The target is a bacterial DUF1569 domain-containing protein.

Target sequence: MRSARPAASGFSGGERRDVKSLARPVDKAEVLRRLRALSPESRRRWGRMSAHQMVCHLSDSFLCVMGRKPVSHATSAFQRTFVKWLALYVPLPWLPGIRTRPEIDQYVGGTKPAEFAADVAQLEALVGMVTEPSRRFDWQPHPIFGPLSDWEWLRWGYLHMDHHLRQFGA

Starting nanobody, numbered sequentially along the chain: QLQLVESGGGLVQAGGSMRLSCAASRNIEDDGMGWHRQAPGKQRELVAKILYYETSYADSVKGRFTISRDNTKNTVYLQMNSLKVEDTAVYYCAAYSFVERKDYWGQGTQVTVSS

Predicted complex (target, then binder):
């Protein structure tokens, strides 16, 4: 009876391999395919953003966590523990109709829509950047959940993209 | 504001190689960077572009030209190999700022490929 105990790093308790994540190539490919199906005329199911504004919002969110764009923080011990666990570790999509922080924060330095294809290309490139195994940036703390591990960030990236893609029927 | 200054152009024999450099006046890591060229009497055309790890090339230069950048030096490169007379043009460095929604262009550098 051979032990199935892996090396500590390979069996980390902070990774849920049974949930979708940008760390999984199939899930990354899924969200990129859904993104490419959007048009500027895609209709929203909740919130106030246009499809184009949503694309810019997702790019801004990746830029913020990469430290390339400032963001205000609204965090507490409760949000860094329980709310983080609920958002990232429970294997359920985020609820429809919940507005994300940049949508609520009217002083976020949001990138204004300009040319849809270019703005989609920027988001695609950022997804590639954050999923690169030889990461060339340091993760900044999440404005609500605080510091996250690599796995938590890639899980968050999937959930955040999925949430907004579903917002526009994609 | 972003200023772009090209260098490295000149005369080269067909089959030769040349490397162009584009020095930027600020960090360009989050900008779309590219090289364009304009031959006499022709429209300016895209040669290569780079955004993060994504690169794209015109069909006429694929396999011969390589775009790259060094973010620590705020510099973009165009390595041009197996040069042809048809590559003779003024080469321009270009940047697109997603924050400002604005294109920036260098003044250009002449590349002349002799037969």
């Amino acid at each position: 009876m051979r032990s199935a105990r892996p090396a500590a790093s390979g069996f980390s308790g902070g990774e849920r391999r049974d949930v979708k994540s940008l760390a999984r190539p199939v899930d990354k490919a899924e969200v990129l395919r859904r993104l490419r199906a959007l048009s500027p005329e895609s209709r929203r199911r909740w919130g106030r953003m246009s499809a184009h504004q949503m694309v810019c919002h997702l790019s801004d969110s990746f830029l913020c966590v990469m430290g390339r764009k400032p963001v205000s923080h609204a965090t507490s011990a409760f949000q860094r523990t329980f709310v983080k666990w609920l958002a990232l570790y429970v294997p359920l999509p985020w609820l429809p109709g919940i507005r994300t922080r940049p949508e609520i924060d009217q002083y976020v330095g949001g990138t204004k829509p300009a040319e849809f294809a270019a703005d989609v290309a920027q988001l695609e490139a950022l997804v590639g950047m954050v999923t690169e195994p030889s990461r060339r940036f340091d993760w900044q703390p999440h404005p609500i959940f605080g510091p996250l591990s690599d796995w938590e960030w890639l899980r968050w990236g999937y959930l955040h993209m999925d949430h907004h893609l579903r917002q526009f029927g994609a | 504001q972003l200023q772009l200054v090209e260098s490295g152009g000149g005369l080269v024999q067909a089959g030769g190689s040349m490397r162009l450099s584009c020095a930027a006046s600020r960090n360009i890591e989050d900008d779309g960077m590219g090289w364009h060229r304009q031959a006499p009497g022709k429209q300016r055309e895209l040669v290569a572009k780079i955004l993060y790890y994504e690169t794209s090339y015109a069909d006429s230069v694929k396999g011969r030209f390589t775009i790259s950048r060094d973010n620590t030096k705020n510099t973009v490169y165009l390595q041009m190999n197996s040069l042809k007379v048809e590559d003779t043009a003024v080469y321009y460095c270009a940047a697109y700022s997603f924050v400002e929604r604005k294109d920036y262009w260098g003044q250009g550098t002449q590349v002349t490929v002799s037969s």

All structures and outcomes here are computed predictions, not measurements.

## Step 1: Positions 98 and 101

Editing the binder's Phe98 to His and Arg101 to Trp greatly weakens predicted binding. In the starting CDR3 loop, Phe98 rests against target Ala118 and Gln122. Arg101 touches target Ala114, hydrogen-bonds to the Lys112 backbone and forms a salt bridge with Asp119. Tryptophan cannot supply that charge, but the variant has no reliable pose to confirm the cause.

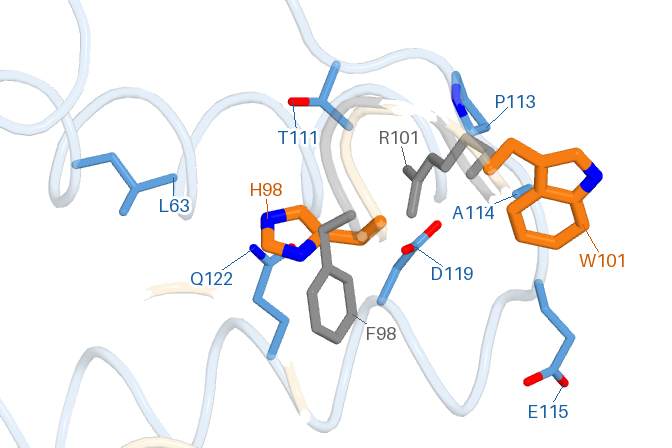
Phe98 to His and Arg101 to Trp on the earlier pose, with old side chains gray, new ones orange and target residues, including Asp119 and Gln122, blue. Dashes in these pictures mark polar contacts in a single prediction; some don't hold up in repeat predictions, and the text doesn't count them.

## Step 2: Positions 54 and 101

With Glu54 to Gly and Arg101 to Asn in place, the binder is expected to bind far worse than the start. Its placement becomes uncertain. Glycine removes the CDR2 side chain that meets target Ala125, and short, neutral asparagine probably cannot replace arginine at target Asp119.

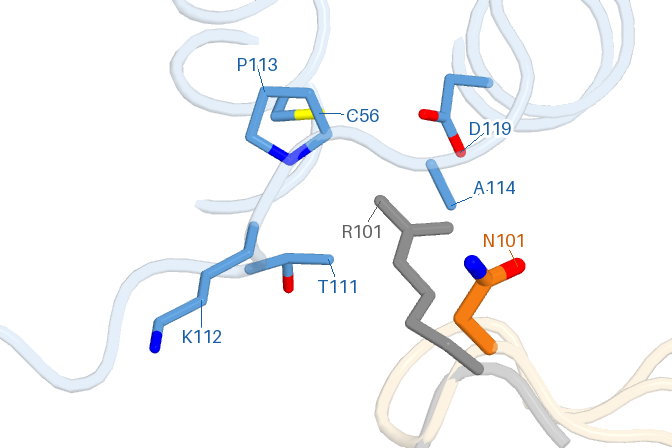
Arg101 to Asn on the earlier pose, near target Lys112 and Asp119.

## Step 3: Positions 51 and 52

In models of the complex, the Leu51 to Gln, Tyr52 to Phe variant binds far less favorably than the start. In CDR2, Leu51 originally contacts target Gln122 and Ala125, while Tyr52 covers Ala125, Leu126 and Met129. Polar glutamine may suit this largely nonpolar helix face poorly, though no dependable pose emerges and the lost hydroxyl could also matter.

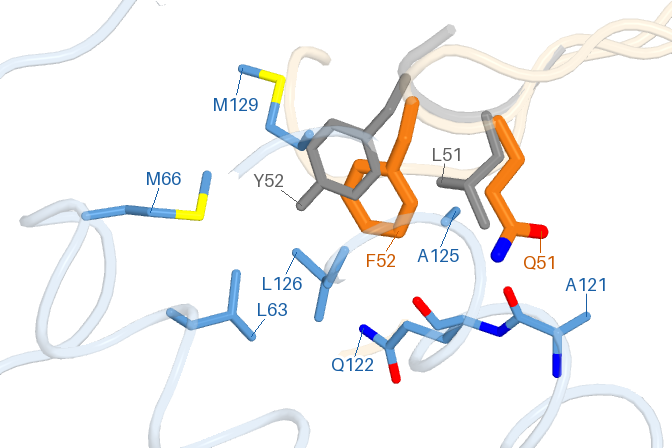
Leu51 to Gln and Tyr52 to Phe on the earlier pose, beside target Ala125 and Met129.

## Step 4: Positions 30 and 101

As a result of Asp30 to Leu and Arg101 to Ile, predicted affinity falls sharply. Asp30, in CDR1, pairs with target Arg68, so both edits replace a salt-bridging residue with a hydrocarbon. Either loss could explain why the variant cannot be placed reliably.

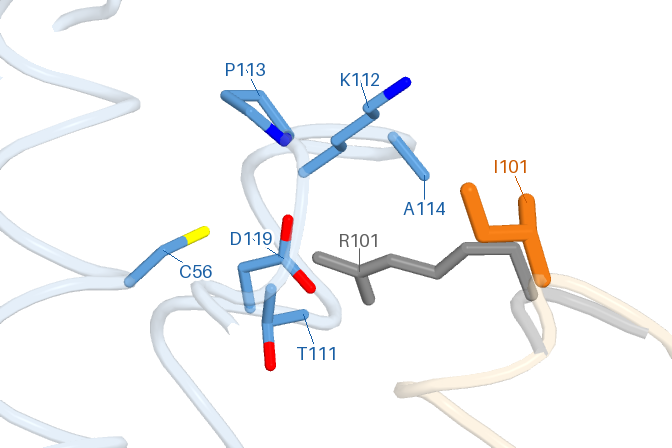
Arg101 to Ile on the earlier pose, near target Ala114 and Asp119.

## Step 5: Positions 54 and 101

The consequence of Glu54 to Ser and Arg101 to Tyr is much weaker predicted binding, and the start remains the best design so far. The pose is unresolved. Serine offers target Ala125 less surface, and tyrosine's bulk presumably cannot substitute for a positive charge beside target Asp119.

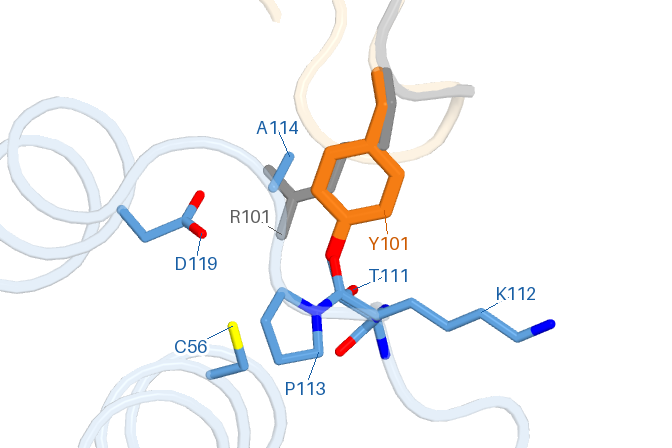
Arg101 to Tyr on the earlier pose, near target Lys112 and Asp119.

## Step 6: Positions 32 and 103

With Gly32 to Leu and Asp103 to Arg, the binder is predicted to bind better, and both edits carry forward. Neither original residue has a steady target contact. Now Leu32 in CDR1 lies against target Ala118 and Ala121, and Arg103 in CDR3 forms a salt bridge with target Glu115. Either the added nonpolar surface or the charge reversal could be responsible.

Elsewhere, binder Tyr96 gains contact with target Ala118, and Tyr52 trades its contact with target Leu126 for a hydrogen bond to Arg68. Binder Glu29 loses its salt bridge to that arginine.

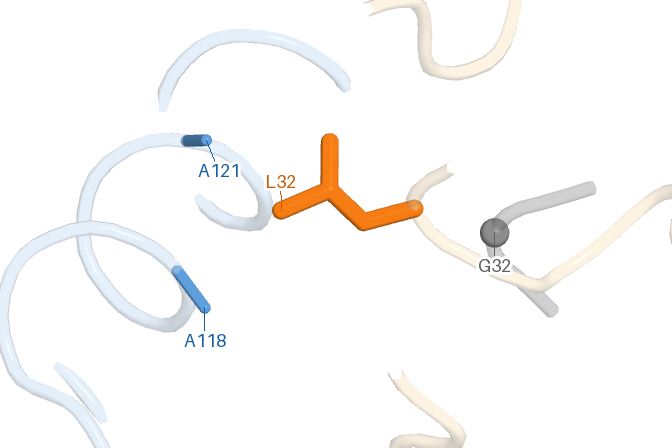
Gly32 to Leu beside target Ala118 and Ala121.

## Step 7: Positions 52 and 101

The modelled Tyr52 to Met, Arg101 to Asp variant binds far less favorably than the best design so far. It has no trustworthy pose. Methionine cannot reproduce tyrosine's hydrogen bond to target Arg68. Aspartate replaces an arginine lying along target Lys112 and Ala114, and may be repelled by nearby acidic residues.

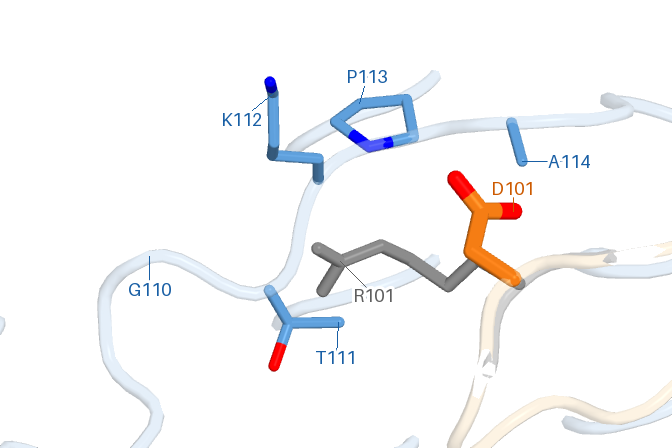
Arg101 to Asp on the earlier pose, near target Lys112 and Ala114.

## Step 8: Positions 52 and 98

After Tyr52 to Ile and Phe98 to Tyr, computed affinity drops steeply. Isoleucine lacks both the ring that covers target Ala125 and Met129 and the hydroxyl available to Arg68. Tyr98 adds a hydroxyl to the ring beside target Ala118 and Gln122. With the pose uncertain, this step cannot separate their effects.

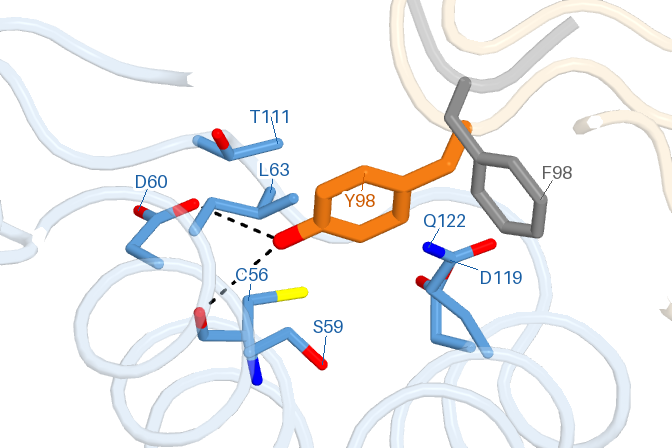
Phe98 to Tyr among target Cys56, Asp60 and Gln122.

## Step 9: Positions 51 and 98

Leu51 to Arg and Phe98 to Leu together greatly weaken predicted binding. No convincing pose results. A long, charged arginine may fit poorly against target Gln122 and Ala125, while leucine gives up the aromatic face presented to target Ala118 and Gln122.

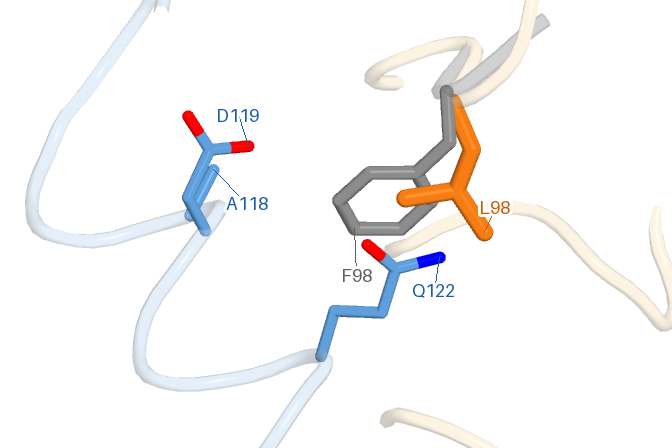
Phe98 to Leu on the earlier pose, beside target Ala118 and Gln122.

## Step 10: Positions 96 and 103

With Tyr96 to Phe and Arg103 to His in place, the binder is expected to bind far worse. Tyr96 in CDR3 rests on target Glu115 and Ala118, whereas Phe96 only grazes Ala114. The mostly neutral His103 reduces the salt bridge with target Glu115 to a hydrogen bond. Binder Leu32 also loses both alanine contacts, suggesting that the damage spreads beyond CDR3.

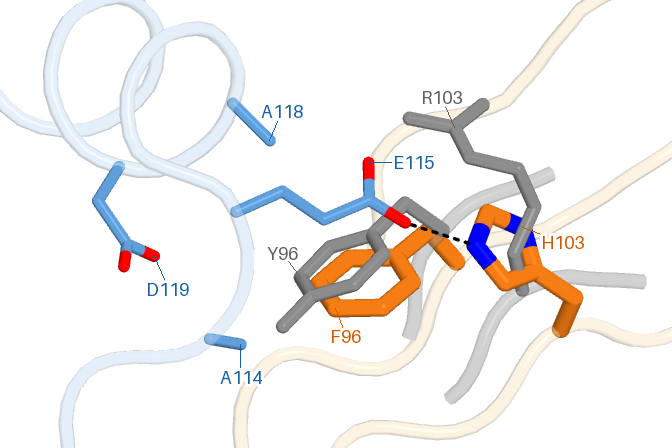
Tyr96 to Phe and Arg103 to His near target Glu115 and Ala118.

## Step 11: Positions 53 and 98

In the modelled complex, the Tyr53 to Asn, Phe98 to Tyr variant binds far more favorably than the best design so far, and both edits carry forward. Asn53 in CDR2 gives up contact with target Met129 and merely brushes Glu132. Tyr98 keeps target Gln122, leaves Ala118 and reaches Ser59, Leu63 and Thr111, hydrogen-bonding to Asp60 and the Cys56 backbone. Binder Tyr96 adds hydrogen bonds to target Asp119 and the Glu115 backbone.

The contacts point to the new hydroxyl, but neither edit is tested alone. Tyr98 also appears in step 8, so any benefit seems to depend on context, perhaps on keeping Tyr52.

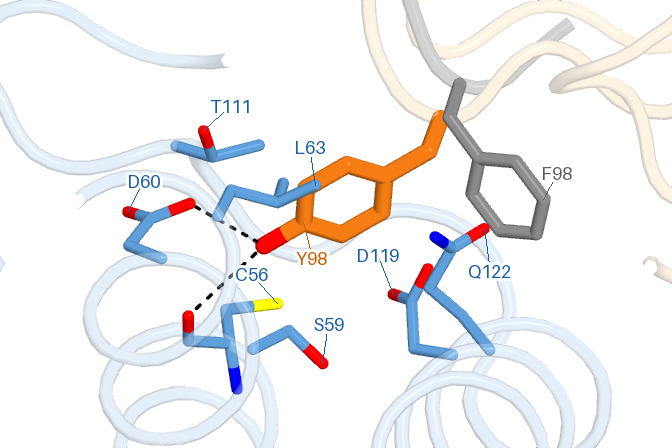
Phe98 to Tyr among target Cys56, Ser59, Asp60 and Leu63.

## Step 12: Positions 32 and 101

As a result of Leu32 to Asp and Arg101 to Tyr, predicted affinity decreases greatly. The binder cannot be placed with confidence. Aspartate would put a charge against target Ala118 and Ala121, and tyrosine forfeits the salt bridge to target Asp119.

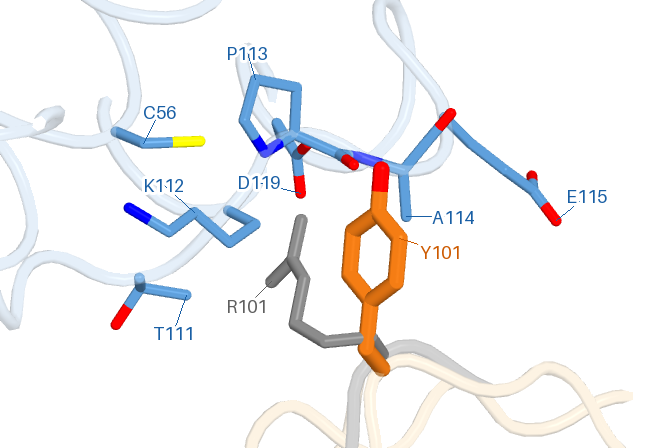
Arg101 to Tyr on the earlier pose, near target Thr111 and Asp119.

## Step 13: Positions 54 and 103

The consequence of Glu54 to Asp and Arg103 to Tyr is much weaker computed binding. Asp54 still touches target Ala125 but sits close to the like-charged Glu124. Tyr103 stays against target Glu115 without the salt bridge. Both edits plausibly worsen the charge match.

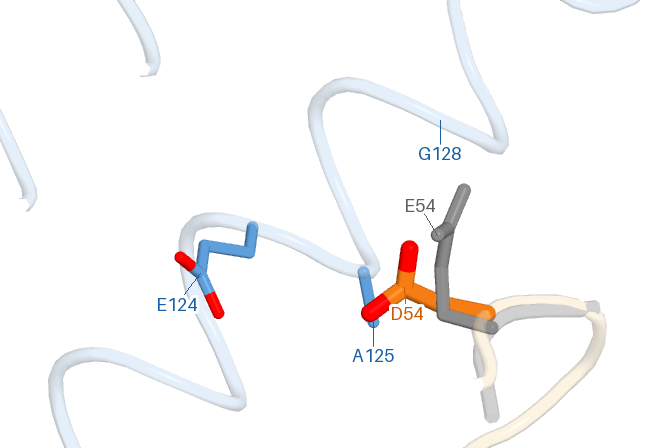
Glu54 to Asp beside target Glu124 and Ala125.

## Step 14: Positions 30 and 103

With Asp30 to Trp and Arg103 to Tyr, the binder is predicted to bind far worse. Trp30 exchanges a salt bridge for packing against target Met66, Arg68 and Met129, and Tyr103 has no steady contact. The pose shifts, and binder Leu32 and Leu51 lose helix contacts. The added surface apparently cannot offset these losses.

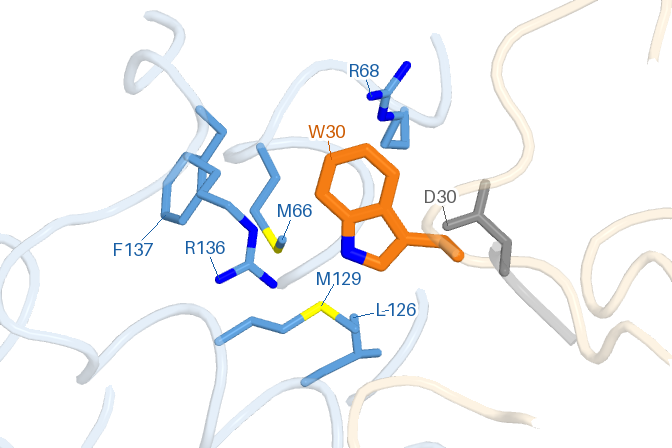
Asp30 to Trp near target Met66, Arg68 and Met129.

## Step 15: Positions 96 and 103

When modelled, the Tyr96 to Arg, Arg103 to Lys variant binds far less favorably than the best design so far. Arg96 gains a salt bridge to target Asp119 but loses tyrosine's broad contact with Ala114, Glu115 and Ala118. Lys103 stays positive yet no longer holds target Glu115, suggesting that reach and shape matter alongside charge.

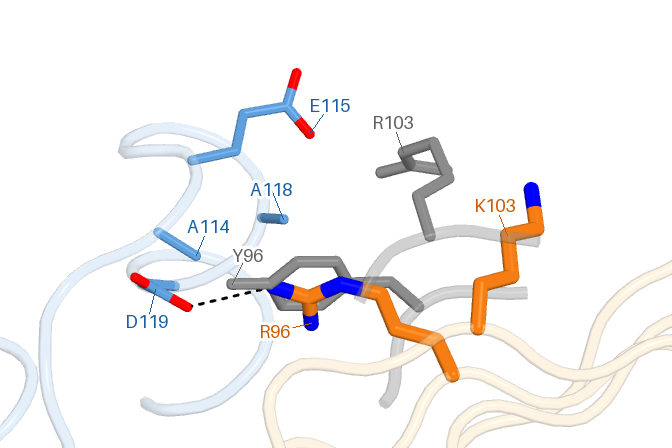
Tyr96 to Arg and Arg103 to Lys near target Glu115 and Asp119.

## Step 16: Positions 30 and 49

Following Asp30 to Trp and Lys49 to Phe, predicted affinity falls sharply. Lys49 in CDR2 only skims target Ala121, and Phe49 finds no steady partner. Trp30 loses the salt bridge and spreads over target Leu63, Met66, Arg68, Leu126 and Met129. It may crowd out binder Tyr52, which loses its hold on target Arg68, Ala125 and Leu126.

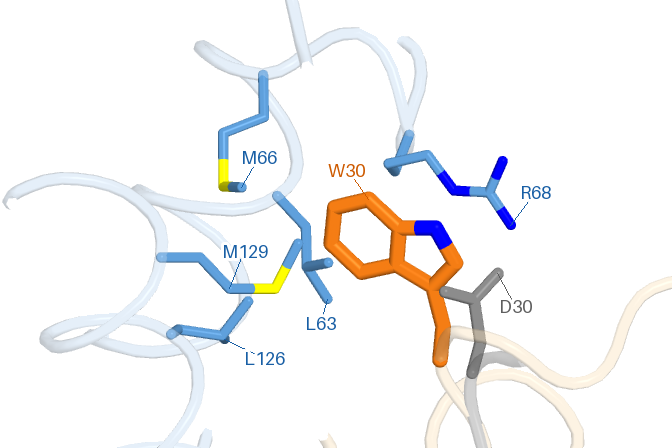
Asp30 to Trp among target Leu63, Arg68 and Leu126.

## What the predictions favor

The best design overall comes from step 11 and is predicted to bind far better than the start, with a confidently modelled interface. It carries Gly32 to Leu, Tyr53 to Asn, Phe98 to Tyr and Asp103 to Arg.

Final sequence: QLQLVESGGGLVQAGGSMRLSCAASRNIEDDLMGWHRQAPGKQRELVAKILYNETSYADSVKGRFTISRDNTKNTVYLQMNSLKVEDTAVYYCAAYSYVERKRYWGQGTQVTVSS

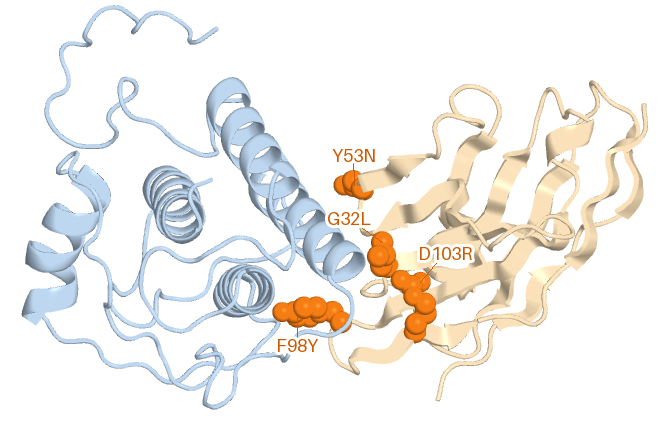
The final complex, with the target pale blue, the binder pale orange and side chains that differ from the start as orange spheres.

Because every step pairs two edits, preferences at single positions are inferences. In CDR3, the predictions favor tyrosines that both pack and hydrogen-bond: Tyr98 toward target Cys56 and Asp60, and Tyr96 toward Glu115 and Asp119. They also favor matched charges, with binder Arg101 at target Asp119, Arg103 at target Glu115 and Asp30 at target Arg68. Along the target helix from Ala118 to Met129, they favor the nonpolar surfaces of binder Leu32, Leu51 and Tyr52, with Glu54 retained alongside.

The predictions argue against replacing either arginine, putting polar or charged side chains at binder positions 32 and 51, bringing an acid close to target Glu124, or trading the Asp30 salt bridge for hydrophobic bulk.